The target is a cysteine-rich CPCC domain-containing protein from Bacillaceae: MLKDVCDCEFTNSFKLEADFVADPIWCNICGWNLDIDDFPLTDNLKDELYQWTKQYKKIPINEHNEIGQNLTGKVQEELGTEYRIILIPDK

The starting binder is a nanobody, numbered sequentially along its chain: QVQLQESGGGLVQAGGSLRLSCTTSGRTSAIGLMSWFRQAPGEEREFVGAINLLDGSLYYADSVKGRFTISRDNAKNTFYLQMNSLKTEDTAVYYCAALVRSPRHPKNYRRYWGQGTQVTVSS

Predicted starting complex, target first:
């Protein structure tokens, strides 16, 4: 169970959303951005997430969203079925 | 935490100019990014541009690049959107938004929104 990633008492719902400055994982309950280094993700996946964030608004929206959906699946797999991760696509 | 207030909207003829202001208050030193968005009736909110306050980088949507400029006045805690060569398709409610760093989790942000200011471009 993830500890101290968010001030929410029982958060197990997260969203992946790119931004110019913030880490790409957000709490789906309170809306706060979360520190990706607090998540038990592999270094390779963290690097992919950081690269995905750097591509925000620099590649076509549909391509960025496709990569984001793939990464959402990888995050879901690494965190396990007790957690729900959704993509918030760029529009 | 952070309050945002847009001003400077109004009616302008196509080809004209307007300058929008976004005045910030509260924990303004914790702002990491200031953004402008717009929303026309019946449409989703659209990104217009942003300034990264950590390194000064500027970003603009393709639809406004070359016509709109973001600037800031740190002494007044105010951000500006200078809109030149306005077109009727620029008609929208314009919002500023801030990503504000968490006091408890220093790498974490939350987005705060202003109330919006109407810009109407007539032909």
């Amino acid at each position: 169970m993830l500890k101290d990633v968010c001030d929410c008492e029982f958060t197990n719902s997260f969203k992946l959303e790119a931004d110019f400055v913030a880490d790409p994982i957000w709490c789906n309950i309170c809306g706060w951005n979360l520190d990706i280094d607090d998540f038990p993700l592999t270094d390779n996946l963290k690097d992919e997430l950081y690269q995905w964030t750097k591509q925000y608004k620099k590649i076509p929206i549909n391509e960025h969203n496709e990569i984001g959906q793939n990464l959402t699946g990888k995050v879901q797999e690494e965190l396990g079925t007790e957690y729900r991760i959704i993509l918030i696509p760029d529009k | 935490q952070v309050q945002l207030q847009e001003s400077g909207g109004g009616l302008v003829q196509a080809g004209g100019s307007l300058r929008l202001s976004c005045t910030t208050s509260g924990r303004t030193s914790a702002i990491g990014l200031m953004s402008w968005f717009r929303q026309a009736p019946g449409e989703e909110r659209e990104f217009v541009g942003a300034i990264n306050l950590l390194d000064g980088s500027l970003y603009y949507a393709d639809s406004v690049k070359g016509r709109f400029t973001i600037s800031r006045d740190n002494a007044k805690n105010t951000f500006y959107l200078q809109m030149n060569s306005l077109k009727t398709e620029d008609t929208a409610v314009y919002y500023c938004a801030a990503l504000v760093r968490s006091p408890r989790h220093p790498k974490n942000y939350r987005r705060y929104w202003g109330q919006g200011t109407q810009v109407t471009v007539s032909s």

All structures and binding effects described here are computed predictions, and none has been measured.

## Step 1: Positions 107 and 109

The starting nanobody, our first reference, has no reliably modelled contacts. Would its CDR3 edits Lys107 to Leu and Tyr109 to Gln disrupt binding?

Yes, predicted binding worsens, and the edits are dropped. Neither design docks convincingly, so the cause is unclear.

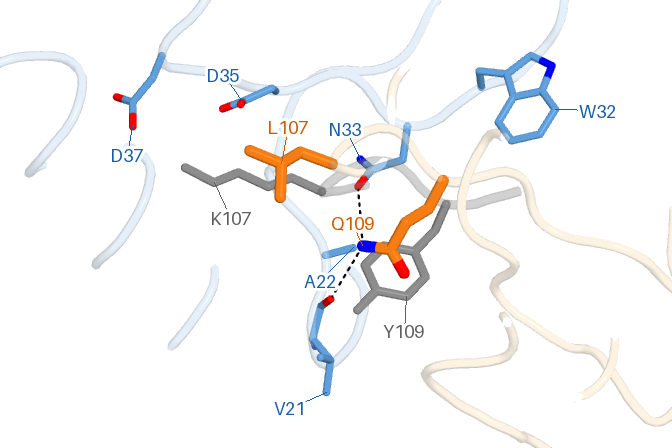
Binder edits Lys107 to Leu and Tyr109 to Gln, old side chains gray and new ones orange, with target residues including Val21, Asn33 and Asp35 in blue. In every panel, a dashed line is a polar contact in that particular model; the text goes by what most predictions agree on, which may be fewer bonds.

## Step 2: Positions 109 and 110

With the binder's contacts still unknown, would Tyr109 to Asn and Arg110 to Gln be a gain or a loss?

A predicted loss, again with no dependable structure to explain it. The reference stays.

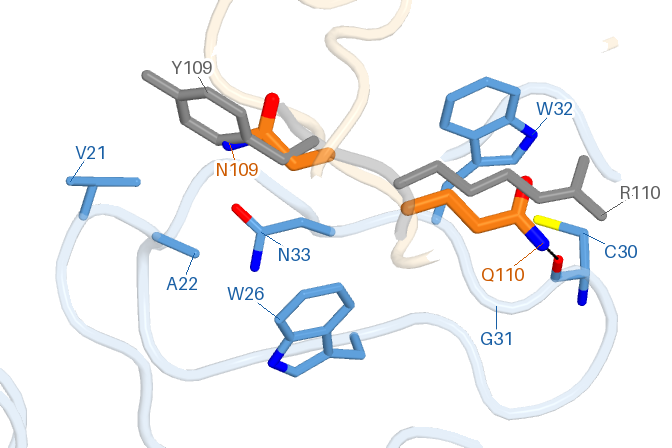
Binder edits Tyr109 to Asn and Arg110 to Gln, with target Val21, Cys30, Trp32 and Asn33.

## Step 3: Positions 52 and 109

Does pairing Asn52 to Phe, in the still unplaced binder's CDR2, with Tyr109 to Asn improve complementarity?

No, modelled binding worsens. The placement remains too uncertain to interpret, and neither edit is kept.

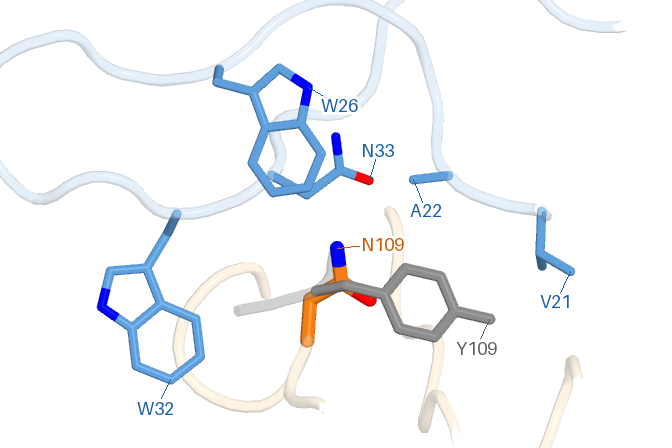
Binder edit Tyr109 to Asn, with target Val21, Ala22 and Asn33.

## Step 4: Position 33

Binder Leu33, in CDR1, has no established partner. Gain, loss or no change from Leu33 to His?

A predicted gain, giving a new reference. The nanobody now docks confidently, with His33 hydrogen bonding to target Asp19 and resting against target Phe20 and Val21. A compact polar ring probably suits this mixed patch because it can both pack and satisfy a carboxylate, whereas leucine can only pack.

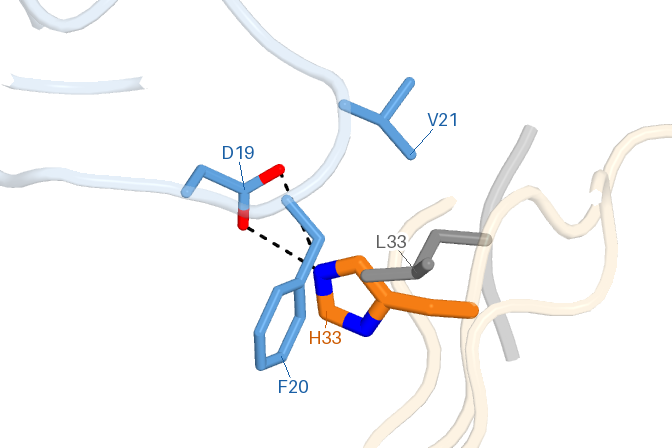
Binder edit Leu33 to His, with target Asp19, Phe20 and Val21.

## Step 5: Positions 59 and 99

Binder Tyr59 (CDR2) lies against target Phe20 and Lys57, and binder Leu99 (CDR3) against target Val21 and Trp26. Would Tyr59 to Pro and Leu99 to Phe disrupt binding?

Yes, binding is predicted to suffer, so the reference stands. The docking becomes uncertain. Proline may distort the backbone, or phenylalanine may crowd its neighbours, but this step cannot separate the two.

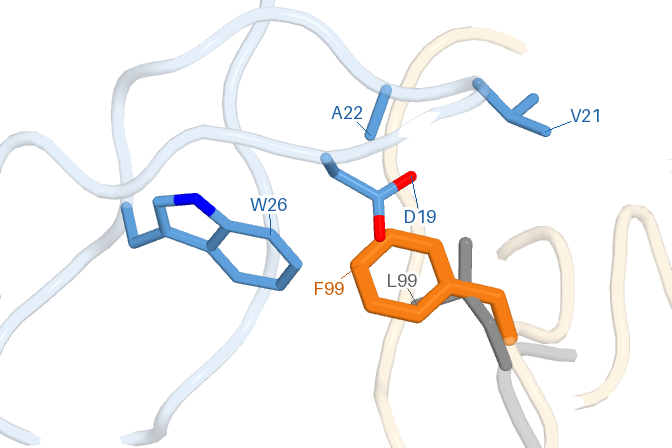
Binder edit Leu99 to Phe, with target Asp19, Val21, Ala22 and Trp26.

## Step 6: Positions 105 and 107

In CDR3, His105 hydrogen bonds to target Asp7, while Lys107 grazes target Asn33 and Asp35. Would His105 to Arg and Lys107 to Asn be a gain or a loss?

Neither one, as modelled, and they are not kept. Arg105 forms a salt bridge with target Asp7 and a hydrogen bond to the backbone of target Asp4, while Asn107 hydrogen bonds to target Asp35. These polar links may only repay the cost of displacing water.

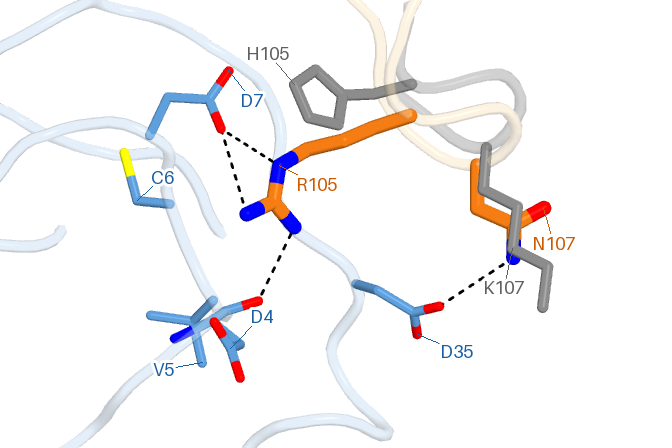
Binder edits His105 to Arg and Lys107 to Asn, with target Asp4, Asp7 and Asp35.

## Step 7: Positions 52, 108 and 109

Binder Asn52 brushes target Phe20 and Val21. Binder Asn108 and Tyr109 both hydrogen bond to the backbone of target Asn33, and the tyrosine covers target Val21 and Ala22. Do Asn52 to Leu, Asn108 to His and Tyr109 to Leu improve complementarity?

No, predicted binding is about the same, and the reference holds. Leu52 meets target Phe20, His108 trades its hydrogen bond for packing alone on target Asn33 and Leu34, and Leu109 preserves the tyrosine's contacts. Losses elsewhere may offset the new packing: binder Glu44 gives up a salt bridge to target Lys91, and binder Leu54 leaves target Val21.

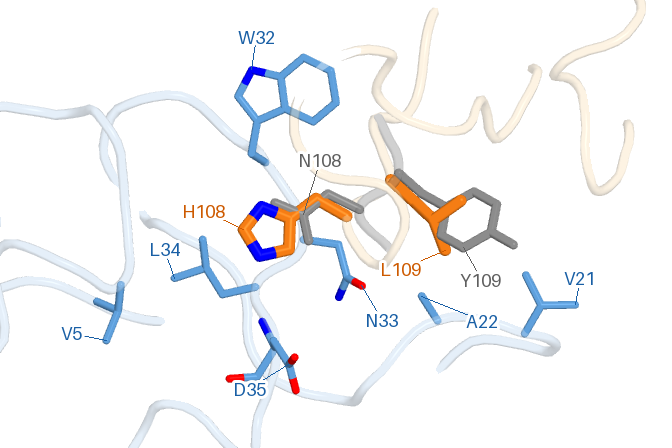
Binder edits Asn108 to His and Tyr109 to Leu, with target Val21, Ala22, Asn33 and Leu34.

## Step 8: Positions 33 and 109

Binder His33 bonds to target Asp19 and, like binder Tyr109, touches target Val21. Gain, loss or no change from His33 to Trp and Tyr109 to Trp?

A computed loss, so both are discarded. No reliable docking remains, perhaps because one or both bulky rings overfill the space around target Val21.

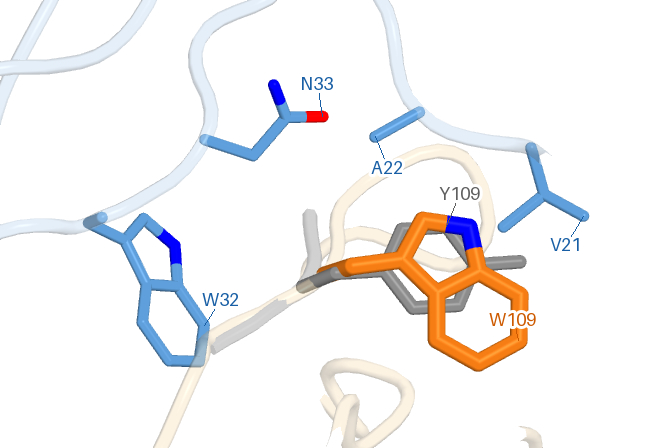
Binder edit Tyr109 to Trp, with target Val21, Ala22, Trp32 and Asn33.

## Step 9: Positions 32 and 110

Binder Gly32 (CDR1) hardly reaches target Val21. Binder Arg110 lies against target Trp32 and hydrogen bonds to the backbone of target Cys30. Would Gly32 to Ala and Arg110 to Lys disrupt binding?

No, they enhance predicted binding, and both enter the reference. Ala32 packs against target Val21, Lys110 retains the arginine's contacts, and binder Arg111 now meets target Trp26. The added packing may explain the gain, though neither edit is tested alone.

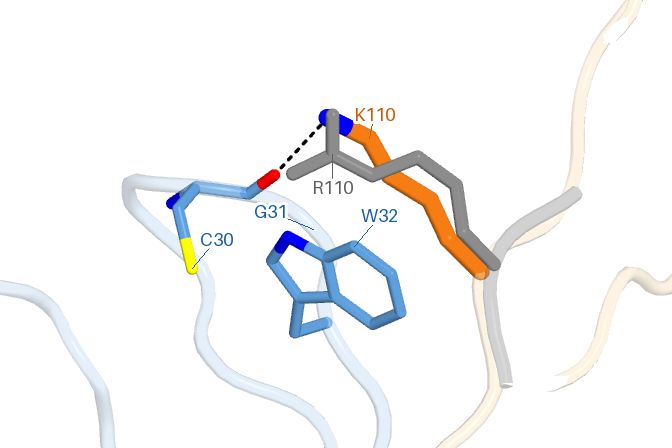
Binder edit Arg110 to Lys, with target Cys30, Gly31 and Trp32.

## Step 10: Positions 50 and 100

Binder Ala50 (CDR2) touches target Phe20, while binder Val100 (CDR3) has no consistent partner. Would Ala50 to Met and Val100 to Tyr be a gain or a loss?

A large predicted gain, and both are carried forward. Met50 lies on target Phe20 and Tyr100 reaches target Trp32, so the larger side chains plausibly cover these rings better.

Other contacts shift too. Binder Glu43 forms a salt bridge with target Lys91 as binder Glu44 withdraws, binder Tyr59 bonds to the backbone of target Lys57, and binder Leu99 reaches target Asp19. In CDR1, Ala32 and His33 release target Val21 and Phe20, respectively.

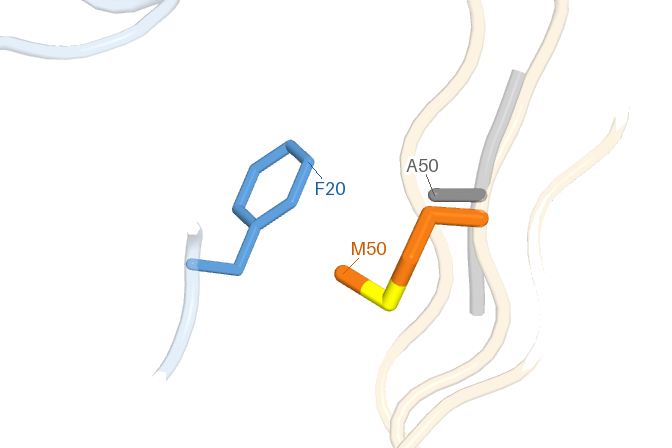
Binder edit Ala50 to Met, with target Phe20.

## Step 11: Positions 109 and 112

In CDR3, Tyr109 covers target Val21 and Ala22 and pairs backbones with target Asn33, while Tyr112 skims target Trp32. Do Tyr109 to Phe and Tyr112 to His improve complementarity?

No, predicted binding worsens sharply, and the reference stays. Phe109 keeps those contacts, His112 has no lasting partner, and binder Glu43 loses its salt bridge as binder Glu44 returns to target Lys91. These modest shifts do not readily explain so large a drop.

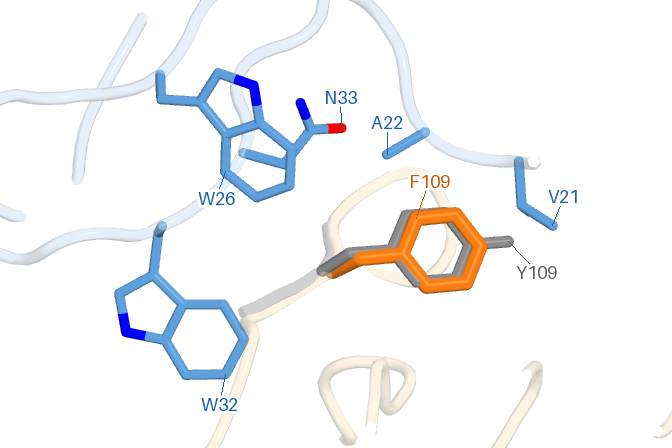
Binder edit Tyr109 to Phe, with target Val21, Ala22 and Asn33.

## Step 12: Position 106

Pro106, in CDR3, makes no persistent contact with the target. Gain, loss or no change from Pro106 to Ser?

Essentially no predicted change, and the edit is left behind. Serine also stays clear of the target, which may be why. Binder Arg104 loses a salt bridge with target Asp7, while binder Glu44 gains contact with target Lys91.

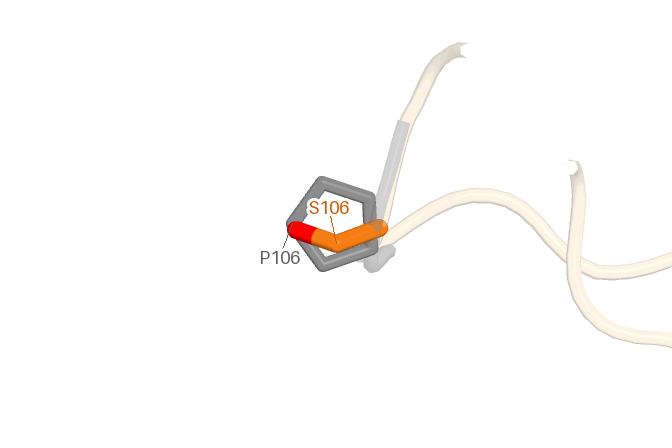
Binder edit Pro106 to Ser, with no target residue near enough to draw.

## Step 13: Positions 34, 107 and 108

Binder Met34 (CDR1) has no regular target contact, binder Lys107 forms a salt bridge with target Asp35, and binder Asn108 rests on target Trp32. Would Met34 to Ile, Lys107 to Arg and Asn108 to Gln disrupt binding?

No, modelled binding improves, and all three join the reference. Ile34 still lacks a partner, Arg107 keeps the salt bridge, and Gln108 now hydrogen bonds to the backbone of target Asn33. Glutamine's longer reach may help, but its contribution is not isolated.

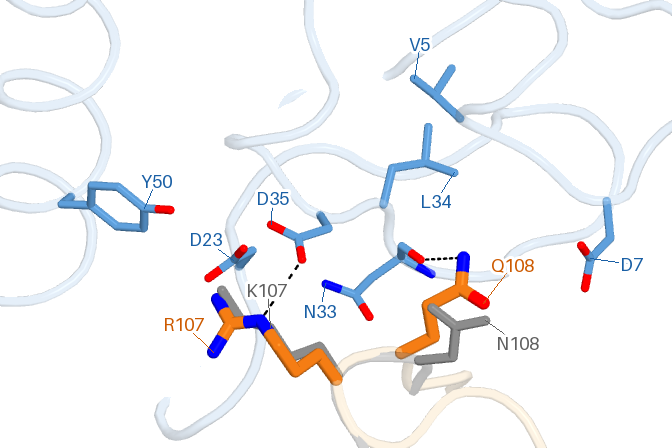
Binder edits Lys107 to Arg and Asn108 to Gln, with target Asn33, Leu34 and Asp35.

## Step 14: Position 99

Binder Leu99 nestles among target Asp19, Val21, Ala22 and Trp26. Would Leu99 to Phe alone be a gain or a loss?

A large predicted loss, so leucine stays. The nanobody can no longer be placed reliably, suggesting that this site needs a particular shape as well as a hydrophobic side chain.

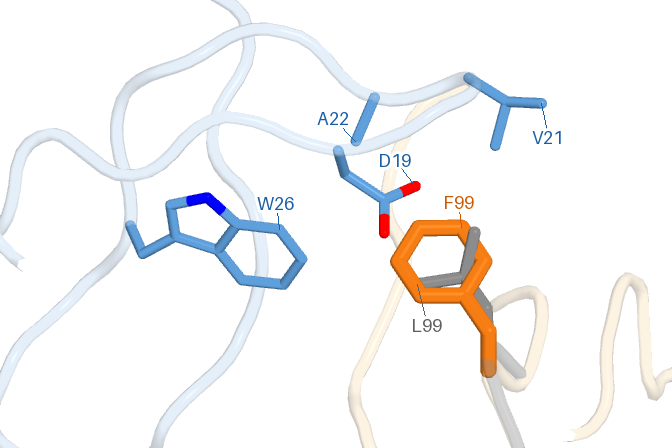
Binder edit Leu99 to Phe, with target Asp19, Val21, Ala22 and Trp26.

## Step 15: Positions 33, 57 and 99

Binder Leu99 fills that same site, binder His33 engages target Asp19 and Val21, and binder Ser57 (CDR2) lacks a stable partner. Do His33 to Ala, Ser57 to Gly and Leu99 to Ile improve complementarity?

No, computed binding is far worse, and none is kept. The docking turns uncertain. Alanine cannot supply histidine's hydrogen bond, glycine loosens the backbone, and isoleucine branches differently from leucine, so any of them could contribute.

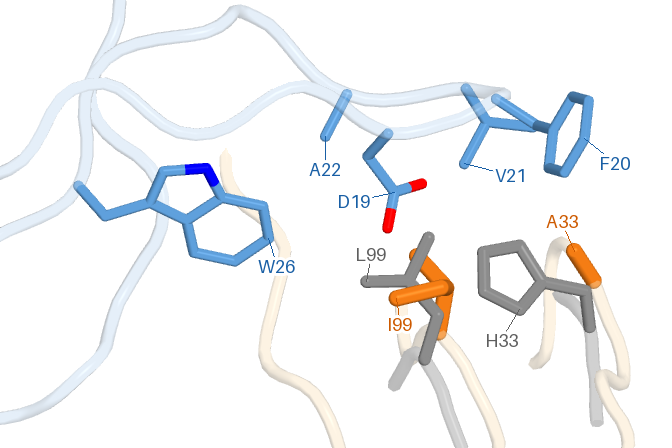
Binder edits His33 to Ala and Leu99 to Ile, with target Asp19, Val21 and Trp26.

## Step 16: Positions 59, 100 and 109

Binder Tyr59 contacts target Phe20 and Lys57, binder Tyr100 covers target Trp32, and binder Tyr109 meets target Val21, Ala22 and Asn33. Gain, loss or no change from Tyr59 to Ser, Tyr100 to Lys and Tyr109 to Trp?

A large predicted loss, leaving the reference unchanged. Ser59 retains only target Phe20, Lys100 finds no steady partner, and Trp109 keeps most of the old contacts. Binder Ala32 regains target Val21, but binder Gln108 loses its bond to target Asn33 and binder Lys110 leaves target Gly31. Reduced aromatic packing and a shifted CDR3 are plausible causes.

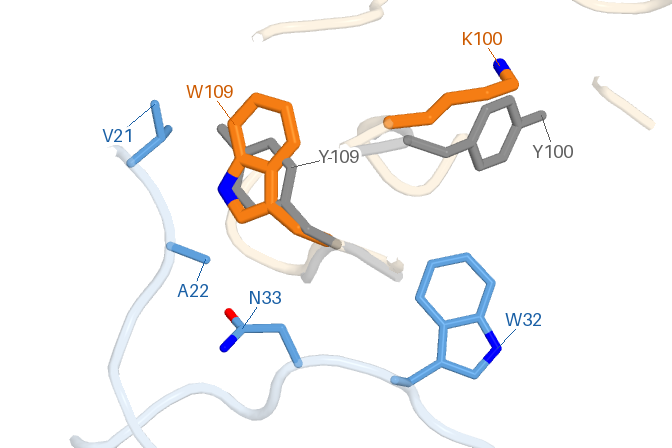
Binder edits Tyr100 to Lys and Tyr109 to Trp, with target Val21, Ala22, Trp32 and Asn33.

## What this target wants

The best design is the reference from step 13, with a confidently modelled interface and far better predicted binding than the start. It carries Gly32 to Ala, Leu33 to His, Met34 to Ile, Ala50 to Met, Val100 to Tyr, Lys107 to Arg, Asn108 to Gln and Arg110 to Lys.

Its sequence is: QVQLQESGGGLVQAGGSLRLSCTTSGRTSAIAHISWFRQAPGEEREFVGMINLLDGSLYYADSVKGRFTISRDNAKNTFYLQMNSLKTEDTAVYYCAALYRSPRHPRQYKRYWGQGTQVTVSS

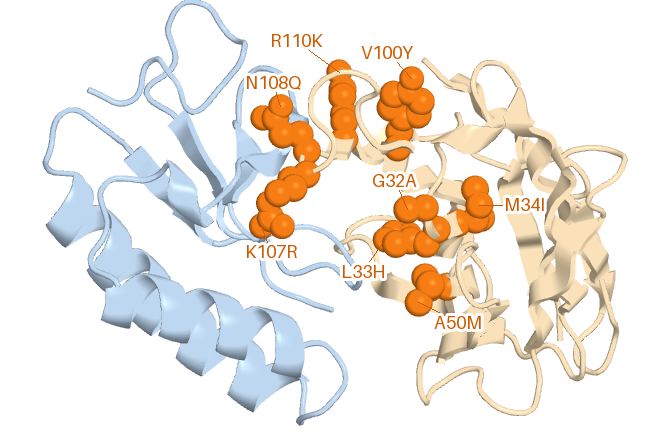
The final complex, target pale blue and binder pale orange, with side chains that differ from the start as orange spheres.

Around target Asp19 and Val21, the predictions favor a compact hydrogen-bonding histidine at binder position 33 and leucine at 99, both supported by single edits. They also favor substantial hydrophobic or aromatic cover for the target's rings: binder Phe47, Met50 and Tyr59 on target Phe20, and binder Tyr100 on target Trp32.

In the favored model, binder residues 108 to 110 hydrogen bond to the target backbone at Asn33 and Cys30, with binder Tyr109 over target Val21 and Ala22. Complementary charges complete the interface: binder Arg107 with target Asp35, binder Arg111 with target Glu17 and Asp19, and binder Glu43 with target Lys91.

The predictions argue most directly against phenylalanine at binder position 99. Combined edits also suggest caution in replacing the binder's His33, Tyr59, Tyr100 or Tyr109, where only the design containing Leu109 holds level. Extra polar contacts alone do not assure a predicted gain.